Designing an antibody Fv against a Providencia rettgeri fimbrial protein

Target fimbrial protein: MKLKNCPVGTTKAVMKISGTPDSTITEHFINNGTAKNVALNLANTGNKTTIKNGDTITANVNTQTRNVEIPLSARVSGYGSGMVAGSFKSHLEFTFTYQ

Starting Fv: VH: QVQLPESGPRLVKPSETLSLTCSVSGEFDDSYLQLRTWIRQHPGKGLEWIGNIDDSGNTDYSPSLKTRLTISIDTSKNQFYLRLNSATAADTAVYYCARSLVFINEDGYLVFTIDVWGQGTTVTVSS VL: DIVMTQSPLSLPVTPGEPASISCRSSQSLKDKDGVSYLDWYLQKPGQSPQLLIYLVSDRFSGVPDRFSGSGSGTYFTLKISRVEAEDVGVYYCMQVLQQPWTFGQGTKVEIK

The predicted pose of the binder on its target:
Amino acid sequence: MKLKNCPVGTTKAVMKISGTPDSTITEHFINNGTAKNVALNLANTGNKTTIKNGDTITANVNTQTRNVEIPLSARVSGYGSGMVAGSFKSHLEFTFTYQ
Amino acid sequence: QVQLPESGPRLVKPSETLSLTCSVSGEFDDSYLQLRTWIRQHPGKGLEWIGNIDDSGNTDYSPSLKTRLTISIDTSKNQFYLRLNSATAADTAVYYCARSLVFINEDGYLVFTIDVWGQGTTVTVSS
Amino acid sequence: DIVMTQSPLSLPVTPGEPASISCRSSQSLKDKDGVSYLDWYLQKPGQSPQLLIYLVSDRFSGVPDRFSGSGSGTYFTLKISRVEAEDVGVYYCMQVLQQPWTFGQGTKVEIK
């Protein structure tokens, strides 16, 4: 994720992630699509950590470009056996504040 | 490149256990959910899916083999295993280990596919 | 189990000519969104199978564009626009909608 044109005088961006936690893998988010027994594993690729509902990520603003890059990855997590093919959809909300 | 050589005895007597090892080498990409897959090819016939195992040891088995079948994994050795009890002549086949990918395509669909196959090993069940 | 039936079982071809292989399933391969789940594999002589096409029509990395897949529901087609000598072997369709994953019987493509 890349933020551009951060306000002058800011040195940090704080991103909060909100969504619906999966009932089986509570650190992950539900699939809003038709594929079954799967969830969304959202991760911060910079430090290899799972991002849970309500987590915040703080990143430094590049004071020259006024940009912030927050490396994210999304991958499928399965409940084990019994995964069923179908659509995979996620509804996540990202809110940002500058410091 | 991922490689999946199969190893194990090529001759198995009826009623004995067929046991195979798949040694996985090459770079794994943790961006995808990956399944370890066994498939066999019967002489003069087509391909048959045997089962899958994931890195946590969760298995899915073909219903026709389930009562005789065990698939297991040792992630510290990068190996996974096939055991098929009570072998019969019908189990004579070329056995492949393979990698199956589980990923989300650009249109937002969950895809299962077998993208890498081992070279195969022939197992004969004969008295 | 979903039964996959291929036609023809043997397909002699002349290099440079088109080829077409069909695959029929005993039940629809569509999920609730209407997407069908079918792969095509090629097993060249003396080799293990290799993935050609997944999700009916998506070519796997490195597969030439002379290979194309189409179809939906219960009927699917693999086409080779101009057959080359390296395209000989046995072609298999496989459904991945539900377990057990099942293959067609194979179509042997060989040079006349």

The site centres on the target strand and loop running from Ser73 to Phe88, with nearby residues including Thr34 and Lys48. Binder residues are marked VH or VL and numbered sequentially along each chain; unmarked residues belong to the target. All structures and binding changes here are computed, not measured. Each step mutates the reference, the best design so far, beginning with the starting Fv.

Step 1. True or false: changing VH aspartate 30 to tryptophan would favor binding.

Prediction: True, and this becomes the reference. In CDR-H1, the aspartate forms a salt bridge with Lys48. Tryptophan gives that up but lies against Ala43, Lys48, Ser73, Ala74 and Arg75, keeping the backbone hydrogen bond to Arg75. Covering small residues and the hydrocarbon stems of basic ones seems worth more than the charge pair.

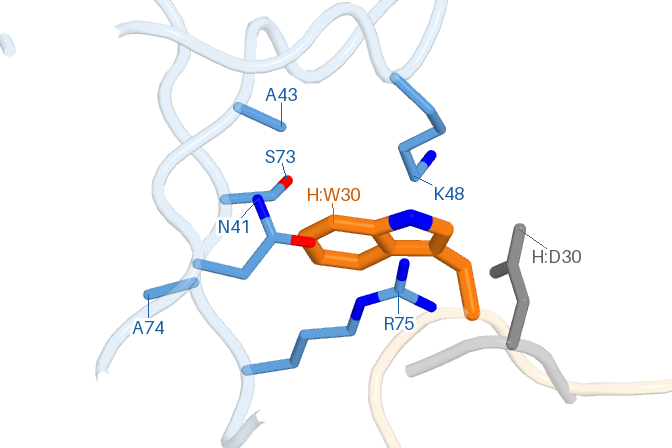
VH aspartate 30 (old, gray) to tryptophan (new, orange), with target Asn41, Ala43, Lys48 and Arg75 in blue. The close-ups each come from a single predicted structure, whose polar contacts are dashed; some don't hold up in repeat predictions, and the text doesn't count them.

Step 2. Does changing VH serine 31 to tyrosine, VH valine 102 to glutamate and VH glycine 108 to leucine strengthen binding?

Prediction: No, binding gets far weaker, and the reference stays. The variant cannot be placed reliably, so its contacts are unknown. In the reference, VH Ser31 grazes Ala74 and Arg75, VH Val102 rests on Met83, and VH Gly108 pairs its backbone with Phe88. Charge beside methionine or added bulk could be responsible.

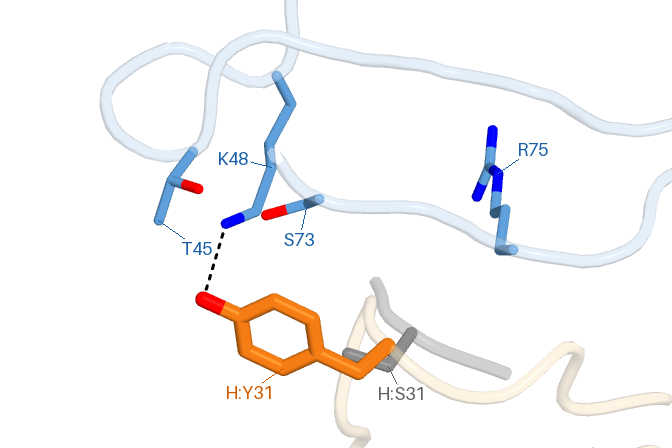
VH serine 31 to tyrosine, with Thr45, Lys48, Ser73 and Arg75.

Step 3. Can a variant changing VH serine 31 to threonine, VH aspartate 107 to glutamate and VL aspartate 31 to serine out-bind the reference?

Prediction: Yes, it can, and all three carry forward. Both residues 31 remain marginal contacts, and VH 107 still has no lasting partner. Elsewhere, VH Trp30 reaches Asn41 and VL Asp33 bonds to the Ser87 backbone, while VH Asp60 loses its bond to Gly82. These shifts single out no mutation.

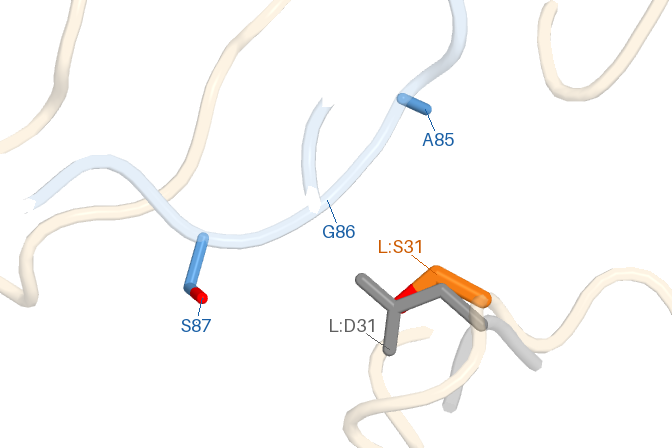
VL aspartate 31 to serine, with Ala85, Gly86 and Ser87.

Step 4. Gain, loss or no change from VH aspartate 54 to serine, VH isoleucine 104 to valine and VH threonine 113 to isoleucine?

Prediction: Gain, giving a new reference. In CDR-H2, VH Ser54 settles against Gly80, which aspartate only brushes, and VH Asp60 regains its Gly82 bond. VH Val104 preserves contact with Val76 and Phe88, while VH 113 makes no steady contact either way. A small neutral residue may fit Gly80 better, though that mutation is not tested alone.

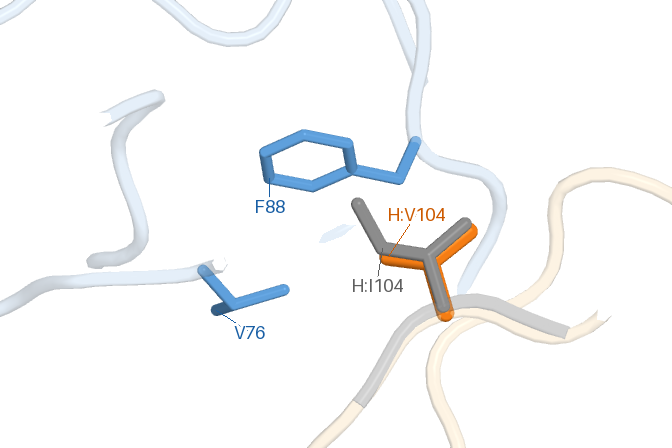
VH isoleucine 104 to valine, with Val76 and Phe88.

Step 5. True or false: relative to the reference, VH tyrosine 109 to asparagine would favor binding.

Prediction: False; binding is about the same, and tyrosine stays. This CDR-H3 ring leans on Ser87, whereas asparagine only skims Gly86 and Ser87. The ring's contact apparently contributes little.

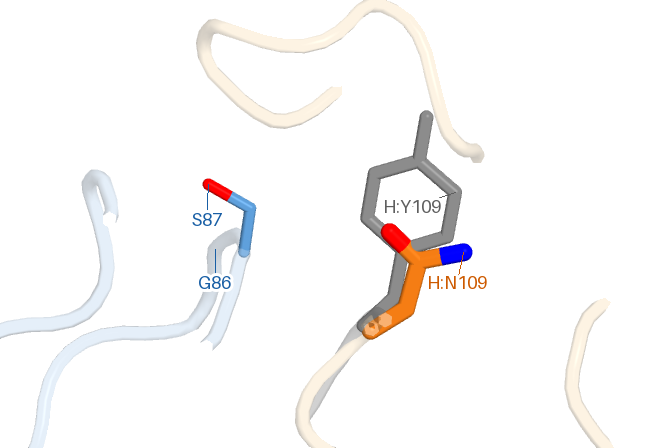
VH tyrosine 109 to asparagine, with Gly86 and Ser87.

Step 6. Does changing VH valine 104 to arginine, VH tyrosine 109 to leucine and VL serine 31 to tryptophan strengthen binding?

Prediction: No, it weakens greatly, and none is kept. No dependable model of the complex emerges. Arginine would bring a long, charged side chain to nonpolar Val76 and Phe88, and tryptophan might crowd Ala85 and Gly86. Either seems a likelier cause than leucine beside Ser87, given step 5.

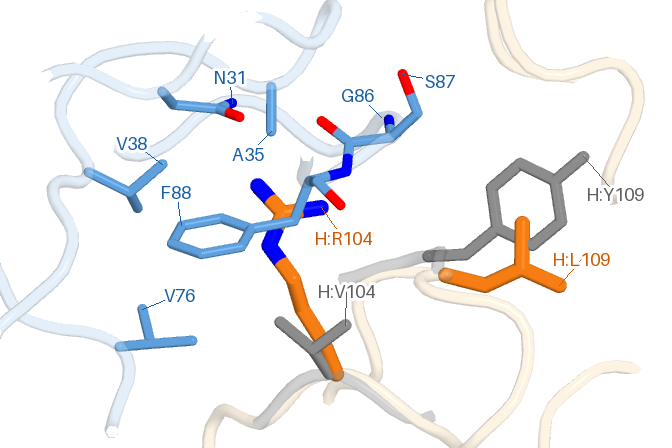
VH valine 104 to arginine and VH tyrosine 109 to leucine, overlaid on the earlier pose, with Val76, Ser87 and Phe88.

Step 7. Can a variant changing VH tryptophan 30 to aspartate, VH serine 54 to tyrosine and VH tyrosine 109 to glutamine out-bind the reference?

Prediction: No, it falls short and is dropped. The Lys48 salt bridge returns at the expense of tryptophan's broad packing, a likely cost given step 1. VH Tyr54 adds Gly78 and Met83 contacts, and VH Gln109 still meets Ser87, but VH Leu35 loses its packing on Met83, as does VH Asp60 on Ser81.

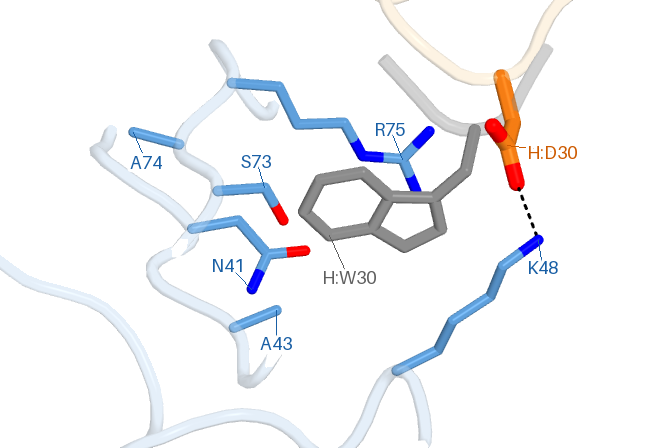
VH tryptophan 30 to aspartate, with Ala43, Lys48 and Arg75.

Step 8. Gain, loss or no change from VH tryptophan 30 to aspartate, VH threonine 59 to serine and VH aspartate 60 to glutamate?

Prediction: Loss, so the reference holds. VH Asp30 retains only the backbone bond to Arg75. VH Ser59 stays peripheral, and VH Glu60 keeps the Ser81 and Gly82 contacts while adding Gly80. Meanwhile VH Ser54 leaves Gly80 and VH Val102 leaves Met83. The missing tryptophan is again the leading suspect.

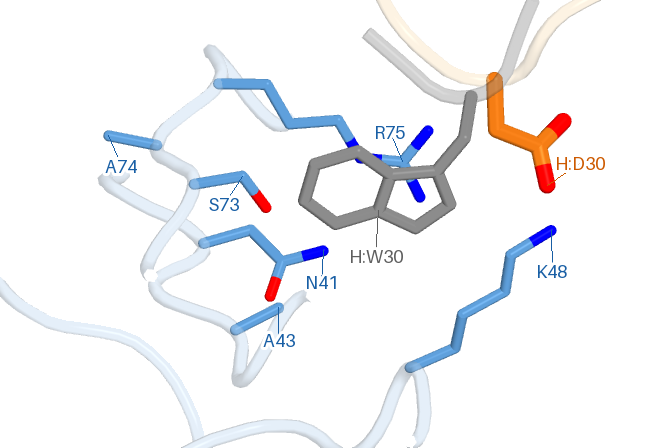
VH tryptophan 30 to aspartate, with Asn41, Lys48, Ser73 and Arg75.

Step 9. True or false: VH leucine 33 to tyrosine together with VH tyrosine 109 to isoleucine would favor binding.

Prediction: True, and both enter the reference. In CDR-H1, leucine contacts Val76 and Met83. Tyrosine spans Ser77, Gly78 and Met83 and hydrogen-bonds to the Gly80 backbone, although VH Asn58 loses its bond to Tyr79. VH Ile109 maintains the Ser87 contact. A ring with a polar tip plausibly suits this glycine-rich stretch, where backbone is accessible, but the two effects are not separated.

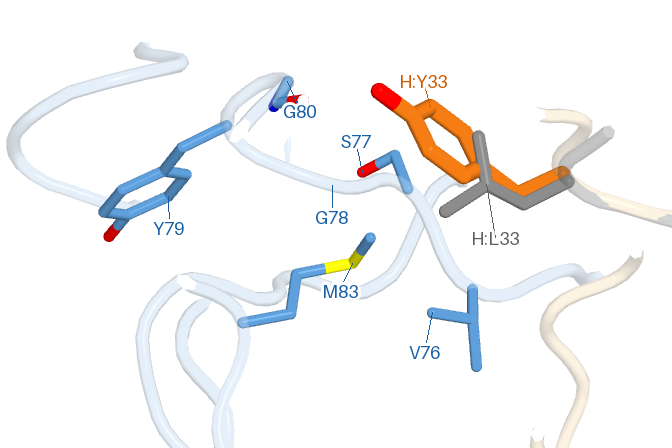
VH leucine 33 to tyrosine, with Val76, Ser77, Gly78, Gly80 and Met83.

Step 10. Does changing VH tyrosine 33 to leucine, VH serine 54 to tyrosine and VL aspartate 33 to asparagine strengthen binding?

Prediction: No, binding gets weaker; the reference stands. VH Leu33 contacts Val76 and Ser77, giving up Gly78, Met83 and the Gly80 bond. In CDR-L1, VL Asn33 touches Gly86 and Ser87 but lacks aspartate's hydrogen bonds to Thr34 and Ser87. VH Tyr54 reaches Met83, apparently without making up for these losses.

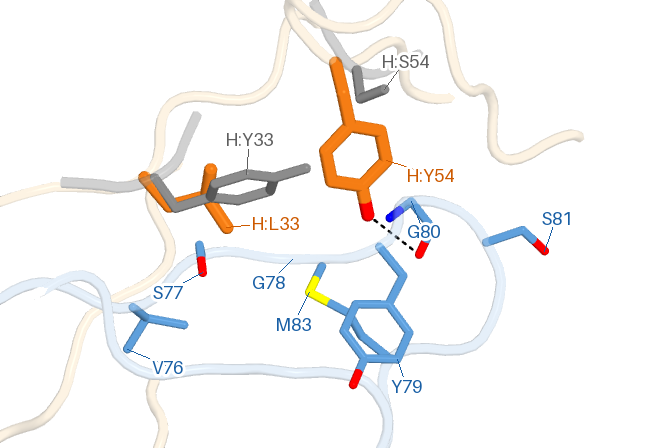
VH tyrosine 33 to leucine and VH serine 54 to tyrosine, with Val76, Ser77, Gly80 and Met83.

Step 11. Can a variant changing VH glutamine 34 to asparagine, VH serine 54 to tyrosine and VL aspartate 33 to asparagine out-bind the reference?

Prediction: No, it falls short and is set aside. VH 34 has no steady contact in either form. VL Asn33 keeps hydrogen bonds to Thr34 and Ser87 but loses the one to the Ser87 backbone. VH Tyr54 adds packing on Gly78 and Met83 and bonds to the latter's backbone, while VH Leu35 loses Met83 and VH Tyr33 shifts its bond from Gly80 to Gly78. The added ring may displace useful neighbours.

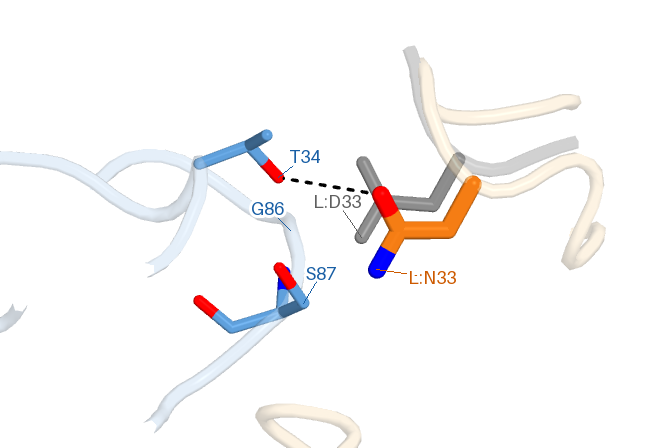
VL aspartate 33 to asparagine, with Thr34, Gly86 and Ser87.

Step 12. Gain, loss or no change from VL lysine 32 to alanine?

Prediction: Essentially no change, so lysine remains. Alanine removes a positive charge near Lys36 and rests against Thr34. That looks helpful, but flexible lysines in water may repel each other only weakly.

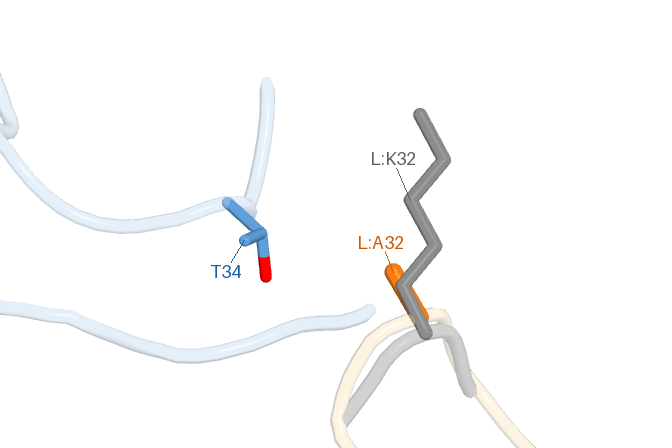
VL lysine 32 to alanine, with Thr34.

Step 13. True or false: relative to the reference, VH phenylalanine 112 to valine would favor binding.

Prediction: False; it would disfavor binding, and phenylalanine stays. This CDR-H3 ring covers Met83 and Ala85, whereas valine scarcely reaches Met83. VH Tyr33 and VH Leu35 also lose Met83, and the Gly80 hydrogen bond disappears, despite new contacts nearby. The ring probably supports a whole hydrophobic cluster around the methionine.

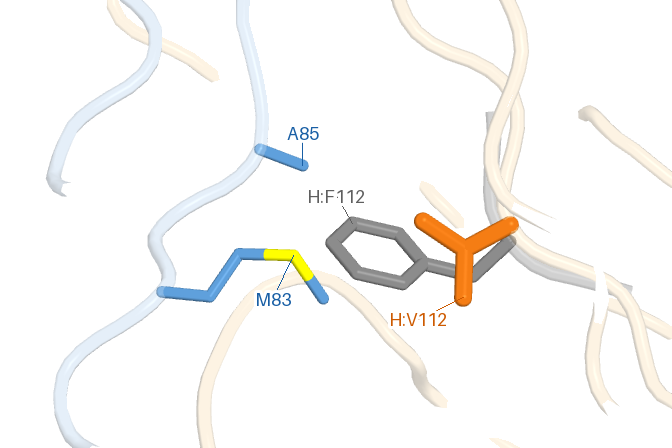
VH phenylalanine 112 to valine, with Met83 and Ala85.

Step 14. Does changing VH tryptophan 30 to aspartate and VH phenylalanine 103 to tryptophan strengthen binding?

Prediction: No, it weakens, and neither is kept. VH Asp30 holds the backbone bond to Arg75 but loses all the surrounding packing. Either ring at VH 103 only grazes Val76, so the new tryptophan seems to offer little compensation.

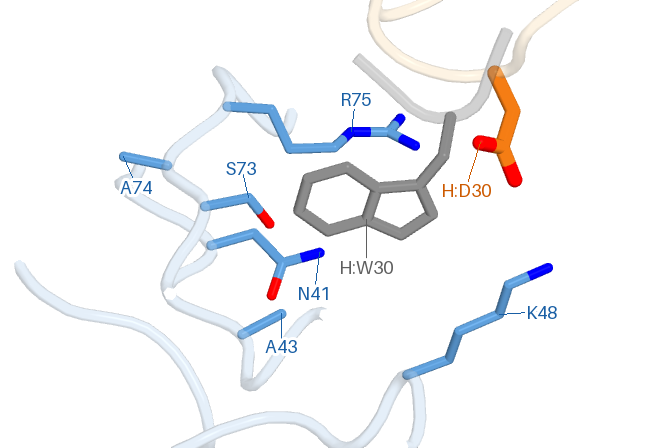
VH tryptophan 30 to aspartate, with Asn41, Ala43, Lys48 and Arg75.

Step 15. Can a variant changing VH aspartate 60 to serine and VL aspartate 33 to tyrosine out-bind the reference?

Prediction: No, it falls short, leaving the reference unchanged. VH Ser60 trades Ser81 packing and the Gly82 bond for a backbone bond to Ser81. VL Tyr33 touches Ser87 but makes none of aspartate's hydrogen bonds. Lost polar contacts at either position could explain the decline.

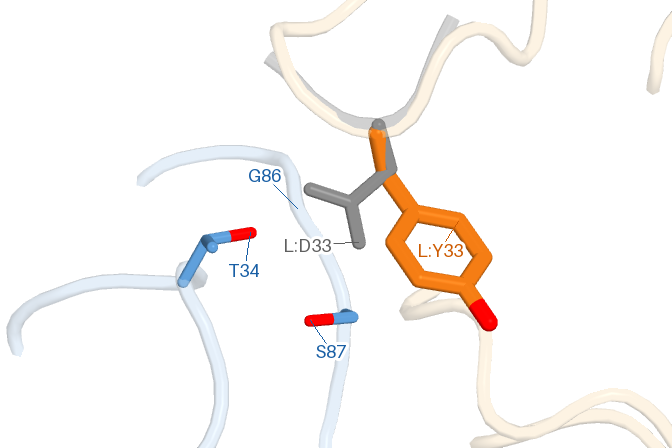
VL aspartate 33 to tyrosine, with Thr34, Gly86 and Ser87.

The best design is the reference from step 9, which also carries the mutations of steps 1, 3 and 4. It is predicted to bind far better than the start, with a confidently modelled interface.

Final Fv: VH: QVQLPESGPRLVKPSETLSLTCSVSGEFDWTYYQLRTWIRQHPGKGLEWIGNISDSGNTDYSPSLKTRLTISIDTSKNQFYLRLNSATAADTAVYYCARSLVFVNEEGILVFIIDVWGQGTTVTVSS VL: DIVMTQSPLSLPVTPGEPASISCRSSQSLKSKDGVSYLDWYLQKPGQSPQLLIYLVSDRFSGVPDRFSGSGSGTYFTLKISRVEAEDVGVYYCMQVLQQPWTFGQGTKVEIK

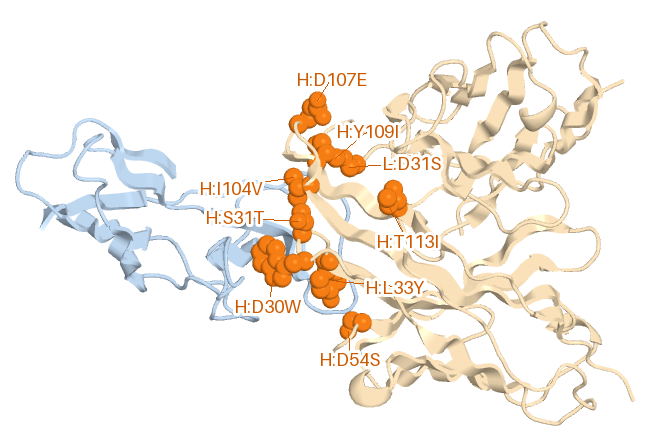
The final complex, with the target pale blue, the binder pale orange and side chains differing from the start as orange spheres.

For this target, the predictions favor tryptophan at VH 30, covering the patch around Lys48 and Arg75, and phenylalanine at VH 112 against Met83 and Ala85. Single mutations support both. Combined mutations point, less firmly, to tyrosine at VH 33, a small neutral residue at VH 54, and nonpolar side chains at VH 102 and VH 104. They also favor keeping the hydrogen-bonding aspartates at VH 60 and VL 33, and glycine at VH 108, which joins VH Leu110 in pairing with the target backbone.

VH 109 and VL 32 appear more tolerant. The predictions argue against trading aromatic packing at VH 30 for a salt bridge or shrinking VH 112, and suggest avoiding bulk at VH 54 and charge against Val76, Met83 or Phe88.